# Tuning a minibinder against a DUF3168 protein

The target is a DUF3168 domain-containing protein from Rhodospirillales, or possibly one domain of it. Its binding site is mostly β-strand, bordered by helix and loop residues, and mixes hydrophobic side chains with polar and charged ones.

Target sequence: MILLSPVIERLRGIKNAAGGKLAHLVEGSIAYAAATKAGAALGDGPNFYVLPLGDLPEPAKAEGGPQVVMSQFQVQVFQRLHGSVQGFTKEAELVDLENRILGSLLGWRPETWLGPLSLARAGLSDFKDQELWWGMAFQTRYLLQPKS

The binder is a 69-residue minibinder that meets this site with two helices.

Starting design: SAYKKMLEGYKAFDEQSLKNIASALKQVNKFLKEHGDDPGALALKAFLKQMKKRVEAMLKEALEKLAKQ

Predicted structure:
């Protein structure tokens, strides 16, 4: 498992078009578990939750040699949508949020020994009661070296 | 194989995401029918349609790769 605190820190640094913070909150798995409980007080967001998805080692190319390990994490996004004439989310703001997250993470190396991040998957997790949950899974690679 | 397991995970993620998108689009379309062309609801609909196209493309690719395993 890679450390996800550098990812959280990077996401906290993203600016919106007005120069303010893009995310209201950026947190990890413990906060996500609390946020997904019934009756959770989420506010309007946007809130980002950085979740580990696990590691997948590839077989070593040579017996006793190093293995490539693919490591994945998800940026799960919560947004409350205001679907009224007086308070609504504009289409440009939804697309801009996604683009700014991608622009910050794609090609970035959280650590010098990690490969650059790429997008593995993106999709919708839930939509009900004007609460939108969607996310992007990112992947990186590292070498797992056997000890001599 | 780890690669096959990865592709199976992608397929499952994409299929669930498409179900969620279909449900969300149904809700948004109902809202638009009942309340008219609310700009926020139209924005959400456009976002969901774009996401649907990308998830469908990713699912197609995953299925093609799985067929080669």
């Amino acid at each position: 498992m890679i450390l996800l605190s550098p990812v959280i820190e990077r996401l906290r640094g993203i600016k919106n078009a007005a120069g303010g913070k893009l995310a209201h909150l950026v947190e990890g798995s413990i906060a996500y578990a609390a946020a997904t409980k019934a009756g959770a007080a989420l506010g309007d967001g946007p809130n980002f939750y950085v979740l580990p998805l696990g590691d997948l080692p590839e077989p070593a190319k040579a017996e006793g040699g190093p293995q490539v390990v693919m490591s994945q994490f998800q940026v799960q996004v919560f947004q409350r949508l205001h679907g009224s004439v007086q308070g609504f989310t504009k289409e440009a703001e939804l697309v801009d949020l996604e683009n700014r997250i991608l622009g910050s993470l794609l090609g970035w190396r959280p650590e010098t020994w990690l490969g650059p991040l790429s997008l593995a998957r993106a999709g919708l997790s839930d939509f009900k009661d004007q609460e939108l949950w969607w996310g992007m899974a990112f992947q990186t690679r590292y070498l797992l070296q056997p000890k001599s | 194989s780890a690669y096959k397991k990865m592709l199976e995970g992608y397929k499952a993620f994409d299929e669930q995401s498409l179900k969620n998108i279909a449900s969300a689009l149904k809700q948004v379309n109902k809202f638009l029918k009942e309340h008219g062309d609310d700009p926020g609801a139209l924005a959400l609909k456009a976002f969901l349609k774009q996401m649907k196209k990308r998830v469908e493309a990713m699912l197609k690719e995953a299925l093609e790769k799985l067929a080669k395993q």

All structures and outcomes here are computed predictions, untested by experiment. Each trial mutates the binder and is compared with the running best, initially the starting design.

## 1. Gln50→Ala

Gln50, on the binder's helix 2, only grazes target Val95. Would Gln50→Ala be a gain or a loss for binding?

Result: Neither one, by prediction.

Ala50 has no stable contact with the target, but there was probably little to lose. The starting design stays.

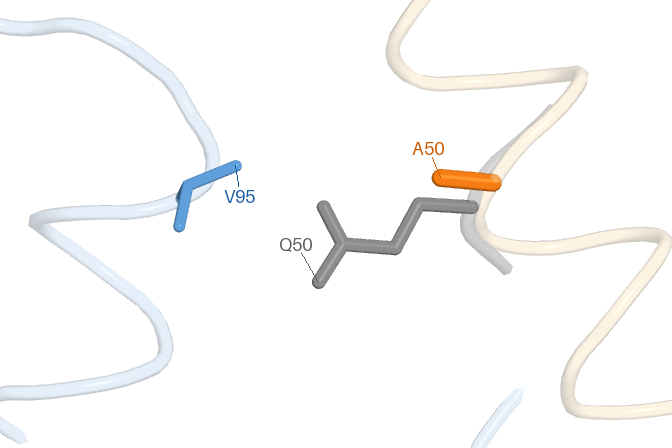
Gln50→Ala beside target Val95, with the old side chain gray, the new one orange and target residues blue. Here and below, any dashes link polar atoms that lie close in one sampled model; the text goes by what most predictions agree on, which may be fewer bonds.

## 2. Tyr10→Asp + Gln27→Lys + Gly40→Gln

On helix 1, Tyr10 hydrogen-bonds to target Gln72 and Gln139 and lies against Ala120 and Arg121, while Gln27 holds target Phe127. Gly40, on helix 2, skims target Phe88 and Thr89. Tighter or looser binding after these mutations?

Result: Looser, the prediction says.

Asp10 forms a salt bridge with target Arg121 but loses both hydrogen bonds and the Ala120 contact. Lys27 preserves its predecessor's contacts, and Gln40 stays peripheral. The missing ring is a plausible cause, though not isolated. All three are discarded.

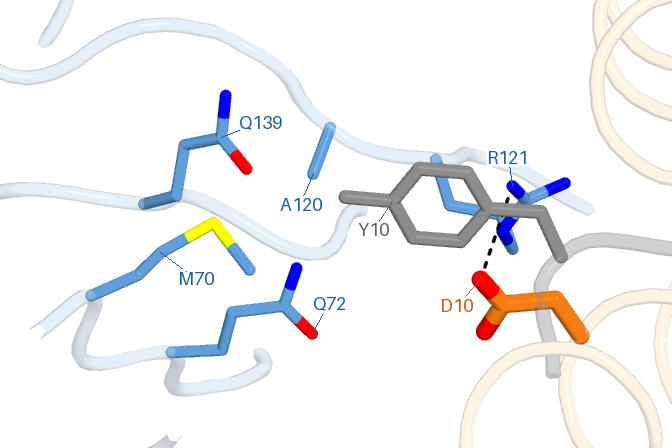
Tyr10→Asp with target Gln72, Ala120, Arg121 and Gln139.

## 3. Phe13→Tyr

Phe13, on helix 1, lies along the target strand at Arg121, Ala122 and Gly123. Would the Phe13→Tyr variant bind more weakly than the running best, or more strongly?

Result: Stronger, as predicted.

Tyr13 hydrogen-bonds to target Gln74 and reaches Ala137, keeping Arg121 and Ala122. Tyrosine likely suits this spot because it retains the flat ring while offering a hydroxyl to a polar neighbor. It joins the running best.

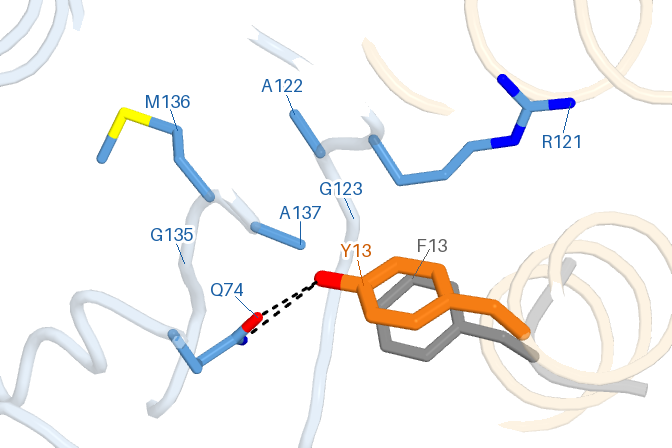
Phe13→Tyr with target Gln74, Arg121, Ala122, Gly123 and Ala137.

## 4. Met6→Tyr + Ser17→Leu + Ala24→Lys

Along helix 1, Met6 touches target Met70, Ser17 hydrogen-bonds to the backbone of target Leu124, and Ala24 rests on target Phe127. How would you describe the impact of these mutations on binding?

Result: Strongly negative, in the prediction.

The variant cannot be placed reliably on the target, so its contacts are unknown. All three side chains grow and leucine has no hydroxyl, so crowding or a lost hydrogen bond could be responsible. None is kept.

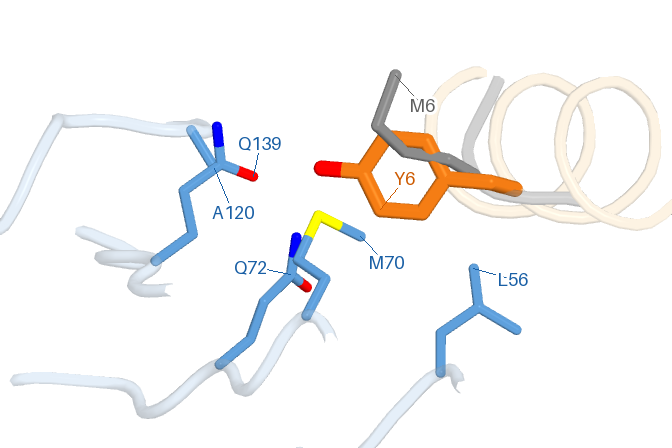
Met6→Tyr overlaid on the running best's pose, near target Leu56, Met70 and Gln72.

## 5. Arg54→Lys

Arg54, on helix 2, forms a salt bridge with target Glu98. Would Arg54→Lys be a gain or a loss?

Result: Neither is predicted.

Lys54 keeps the positive charge but makes only slight contact with Glu98, suggesting that a close salt bridge matters little here. Arg54 stays.

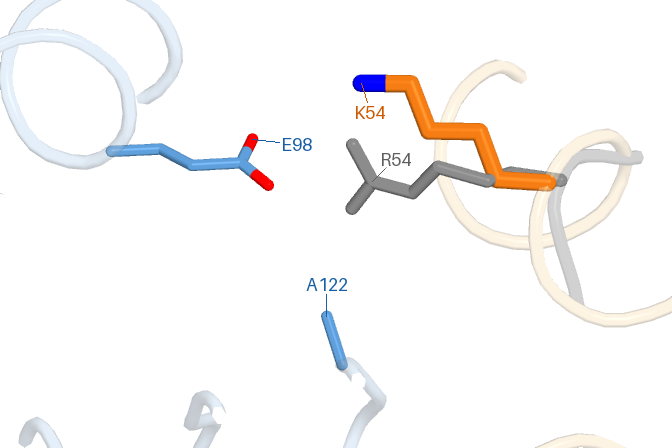
Arg54→Lys with target Glu98 and Ala122.

## 6. Met58→Trp

Met58, on helix 2, leans against target Arg121. Tighter or looser binding after Met58→Trp?

Result: Tighter, as modelled.

Trp58 covers target Leu119 and Ala122 as well as Arg121, with which it also makes a backbone hydrogen bond. The broad indole probably buries more of this strand than a slender methionine can. Trp58 is carried forward.

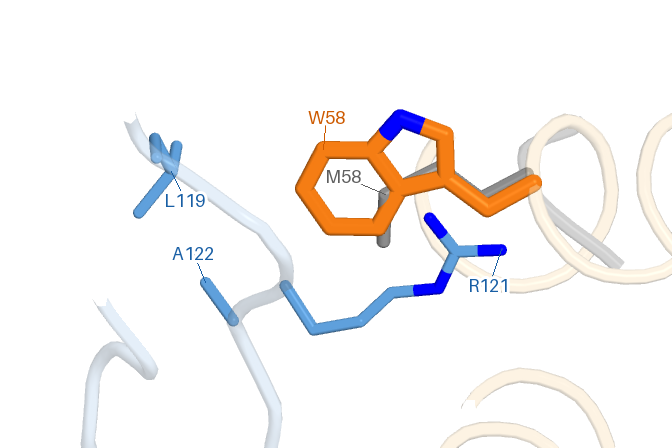
Met58→Trp with target Leu119, Arg121 and Ala122.

## 7. Tyr10→Phe

In the running best, Tyr10 lies against target Ala120 and Arg121 and hydrogen-bonds to Gln139. Would the Tyr10→Phe variant bind more weakly or more strongly?

Result: Probably neither; the predictions are roughly equal.

Phe10 loses the hydrogen bond but keeps the packing, so the ring seems to matter more than the hydroxyl. Tyr10 remains.

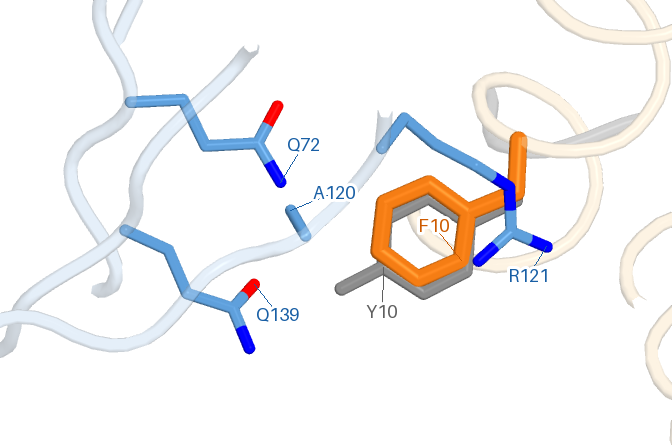
Tyr10→Phe with target Gln72, Ala120, Arg121 and Gln139.

## 8. Leu44→Ile

Leu44, on helix 2, nestles among target Leu81, Phe127 and Leu132. What impact would Leu44→Ile have on binding?

Result: Negligible, by prediction.

Ile44 lets go of Leu132 but holds the other two. This hydrophobic patch apparently accepts either shape. Leu44 stays.

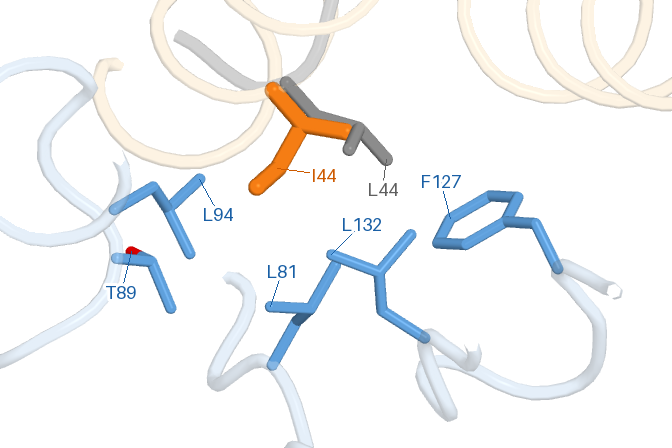
Leu44→Ile with target Leu81, Phe127 and Leu132.

## 9. Pro39→Asp

Pro39, at the start of helix 2, brushes the target from Ser84 to Gly87. Would Pro39→Asp be a gain or a loss?

Result: Neither one, as computed.

Asp39 makes no lasting contact, and the proline's light touch probably contributed little. The running best is unchanged.

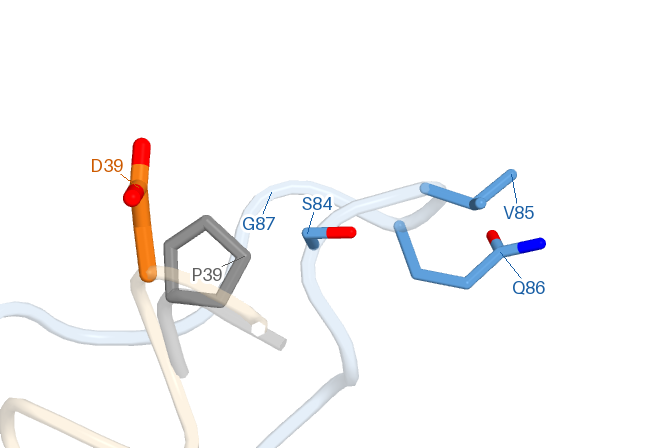
Pro39→Asp with target Ser84, Val85, Gln86 and Gly87.

## 10. Tyr3→Glu + Phe47→Trp + Val55→Ser

Tyr3, on helix 1, has no stable target contact. On helix 2, Phe47 sits against target Leu94 and Trp134, and Val55 grazes target Ala122 and Gly123. Tighter or looser after these mutations?

Result: Tighter, the prediction says.

Trp47 keeps both partners and adds target Leu132, while Glu3 stays clear and Ser55 hardly meets Ala122. Elsewhere some contacts shift, and binder Trp58 loses its backbone hydrogen bond. A larger ring filling the hydrophobic patch is an appealing explanation, but no mutation is tested alone. All three are carried forward.

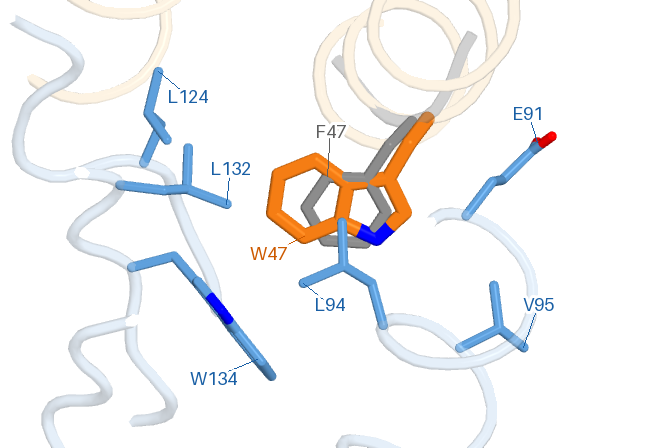
Phe47→Trp with target Leu94, Leu132 and Trp134.

## 11. Tyr10→Arg + Asp38→Asn + Gly40→Ile

Tyr10 lies against target Ala120 and Arg121 and hydrogen-bonds to Gln72 and Gln139. Asp38, in the binder's loop, and Gly40 both skim target Val85, with Gly40 also near Phe88. Would this variant bind more weakly or more strongly?

Result: Much weaker, as predicted.

Asn38 hydrogen-bonds to the backbone of target Gly83, and Ile40 meets target His82, Phe88 and Thr89. Arg10 still bonds to Gln139 but puts a positive charge beside target Arg121. Repulsion and the lost ring may outweigh the new contacts, though the other mutations could share the blame. None is kept.

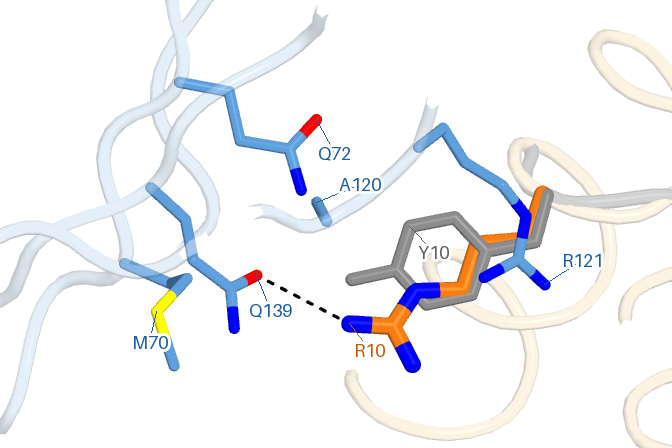
Tyr10→Arg with target Gln72, Ala120, Arg121 and Gln139.

## 12. Tyr13→Phe + Trp47→Phe + Ser55→Val

These mutations restore three starting residues. Tyr13 hydrogen-bonds to target Gln74, Trp47 touches target Leu94, Leu132 and Trp134, and Ser55 grazes target Ala122. How would you describe their impact?

Result: Negative, in the prediction.

Phe13 gives up Gln74 and Ala137, Phe47 gives up Leu132, and Val55 remains marginal. This fits trials 3 and 10 without separating the contributions. The running best stands.

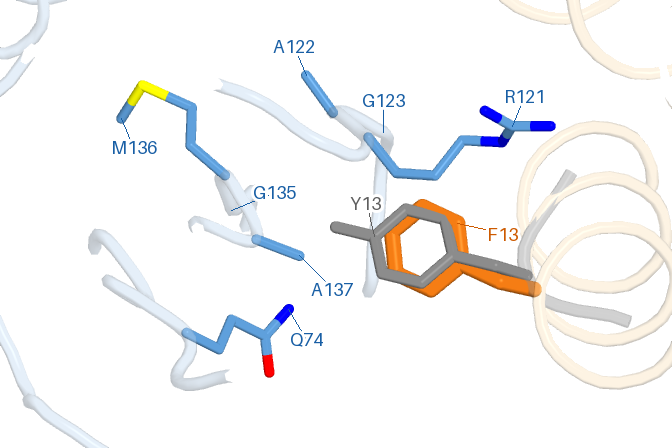
Tyr13→Phe with target Gln74, Arg121, Ala122, Gly123 and Ala137.

## 13. Leu44→Arg

Leu44 now sits among target Leu81, Phe88 and Phe127. Would Leu44→Arg be a gain or a loss?

Result: A predicted loss.

Arg44 keeps Phe127 and hydrogen-bonds to the backbone of target Asp129, but leaves Leu81 and Phe88. Binder Ala24 and Gln27 also lose their hold on Phe127. A long, charged side chain probably fits this hydrophobic patch poorly. Leu44 stays.

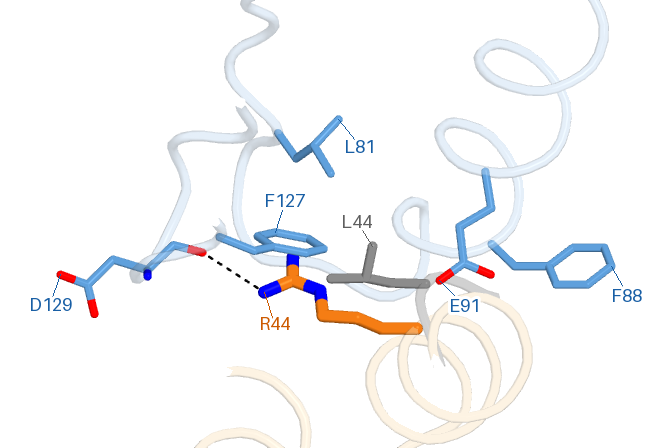
Leu44→Arg with target Leu81, Phe88, Phe127 and Asp129.

## 14. Ala43→Leu

Ala43, on helix 2, is in faint contact with target Phe88 and Glu91. Tighter or looser after Ala43→Leu?

Result: Neither, really, as modelled.

Leu43 settles against Glu91, and binder Phe31 picks up Phe88. A charged partner may offer leucine little reward. Ala43 remains.

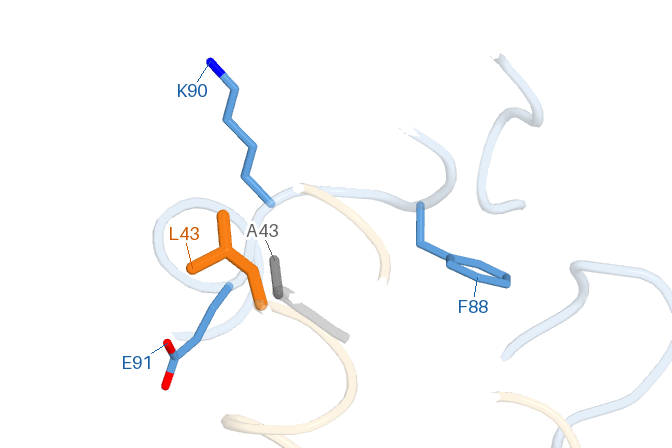
Ala43→Leu with target Phe88, Lys90 and Glu91.

## 15. Asp14→Glu

Asp14, on helix 1, lies against target Arg121 and forms a salt bridge with it. Would the Asp14→Glu variant bind more weakly or more strongly?

Result: Weaker, by prediction.

Glu14 has the same charge, yet the bridge disappears, leaving slight contact with Arg121 and Ala122. Binder Ala2 and Lys5 also lose target Leu56. The extra methylene likely carries the carboxylate out of position. Asp14 stays.

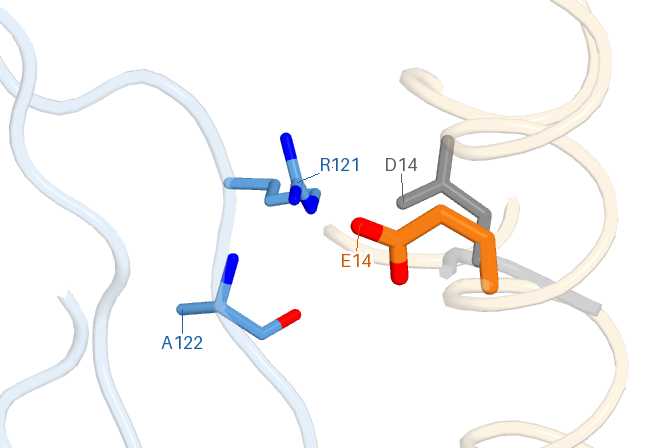
Asp14→Glu with target Arg121 and Ala122.

## 16. Asp14→Asn + Leu44→Ile + Ala46→His

Asp14 pairs with target Arg121, and Leu44 touches target Leu81, Phe88 and Phe127. Ala46, on helix 2, grazes target Glu91. What impact would these mutations have?

Result: Strongly negative, as computed.

Neutral Asn14 loses the salt bridge, Ile44 retains only Leu81, and His46 hydrogen-bonds to Glu91. Since Ile44 alone was tolerated in an earlier design, the lost bridge is the leading suspect, though His46 cannot be cleared. All three are dropped.

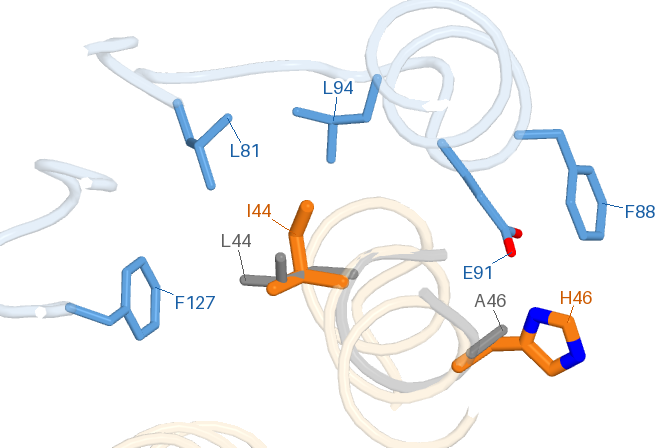
Leu44→Ile + Ala46→His with target Leu81, Phe88, Glu91 and Phe127.

## 17. Ala2→Val

Ala2, at the tip of helix 1, touches target Leu56 and Glu58. Would Ala2→Val be a gain or a loss?

Result: Neither is predicted.

Val2 meets the same residues, so the added bulk seems to find nothing more to grip. Ala2 remains.

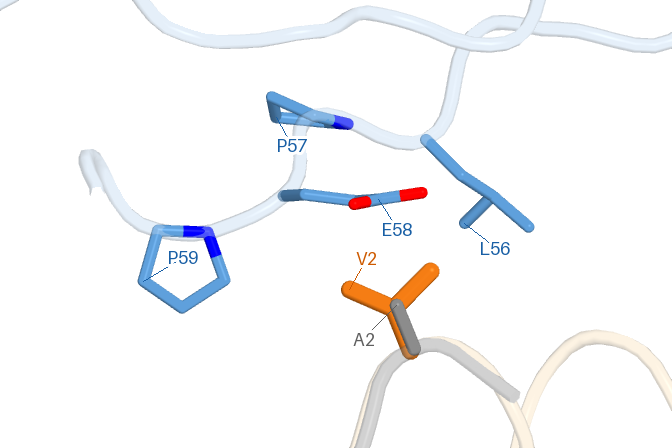
Ala2→Val with target Leu56, Pro57 and Glu58.

## 18. Ala2→Leu + Asp14→Ala + Leu44→Phe

Ala2 rests on target Leu56 and Glu58, Asp14 bridges to target Arg121, and Leu44 contacts target Leu81, Phe88 and Phe127. Tighter or looser after these mutations?

Result: Much looser, the prediction says.

Phe44 extends to target Leu94 and Leu132, but Leu2 makes only glancing contact and Ala14 has no stable partner. Binder Lys5, Tyr10 and Tyr13 lose contacts too. As in trials 15 and 16, losing Asp14 may be the cause, and Phe44's own effect is unknown. None is kept.

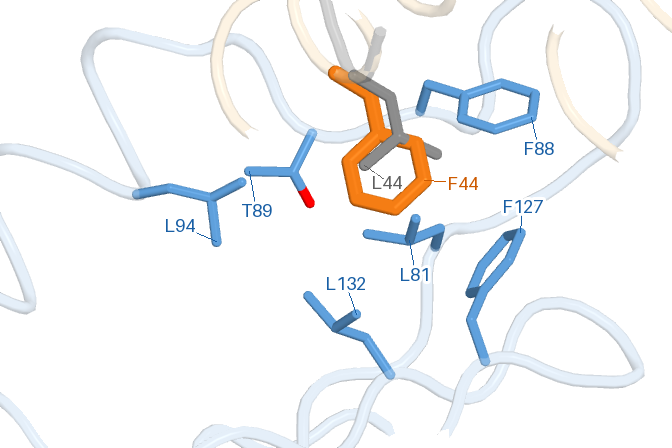
Leu44→Phe with target Leu81, Phe88, Leu94, Phe127 and Leu132.

## 19. Gly40→Asn

Gly40 skims target Val85 and Phe88. Would the Gly40→Asn variant bind more weakly or more strongly?

Result: Probably neither; the predictions are about level.

Asn40 rests against Phe88, but this contact at the rim apparently adds little. Gly40 stays.

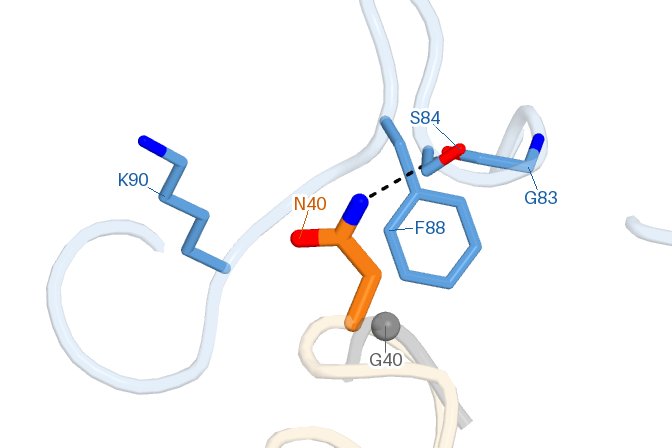
Gly40→Asn with target Gly83, Ser84, Phe88 and Lys90.

## The best design

The overall best comes from trial 10 and carries Tyr3→Glu + Phe13→Tyr + Phe47→Trp + Val55→Ser + Met58→Trp. It is predicted to bind far better than the starting design, with a confidently modelled interface.

Final sequence: SAEKKMLEGYKAYDEQSLKNIASALKQVNKFLKEHGDDPGALALKAWLKQMKKRSEAWLKEALEKLAKQ

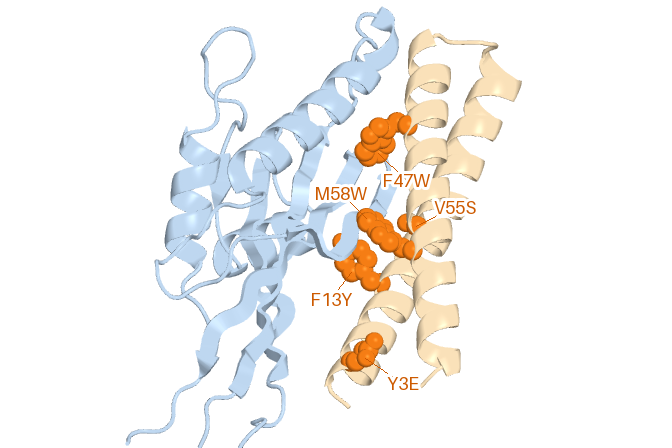
The final complex, with the target pale blue, the binder pale orange and side chains that differ from the start as orange spheres.

## What this target wants from a binder

The predictions favor a binder that surrounds target Arg121. That means an aromatic ring at position 10, tyrosine at 13 to reach target Gln74, aspartate at 14 for the salt bridge, and tryptophan at 58 to cover the strand. Further along, binder Ser17, Asn20 and Gln27 hydrogen-bond to the target's backbone, though none is tested alone.

On helix 2, the predictions favor leucine or isoleucine at 44, facing target Leu81 and Phe127. They also lean toward tryptophan at 47, against target Leu94, Leu132 and Trp134, although that evidence comes from combined mutations. The single substitutions tried at 2, 39, 40, 43, 50 and 54 make little predicted difference.

The predictions argue against arginine at 44 and against replacing Asp14, even with glutamate. Less certainly, they disfavor either charge at 10 and enlarging 6, 17 and 24 together. New contacts at the rim are not expected to make up for losses around target Arg121.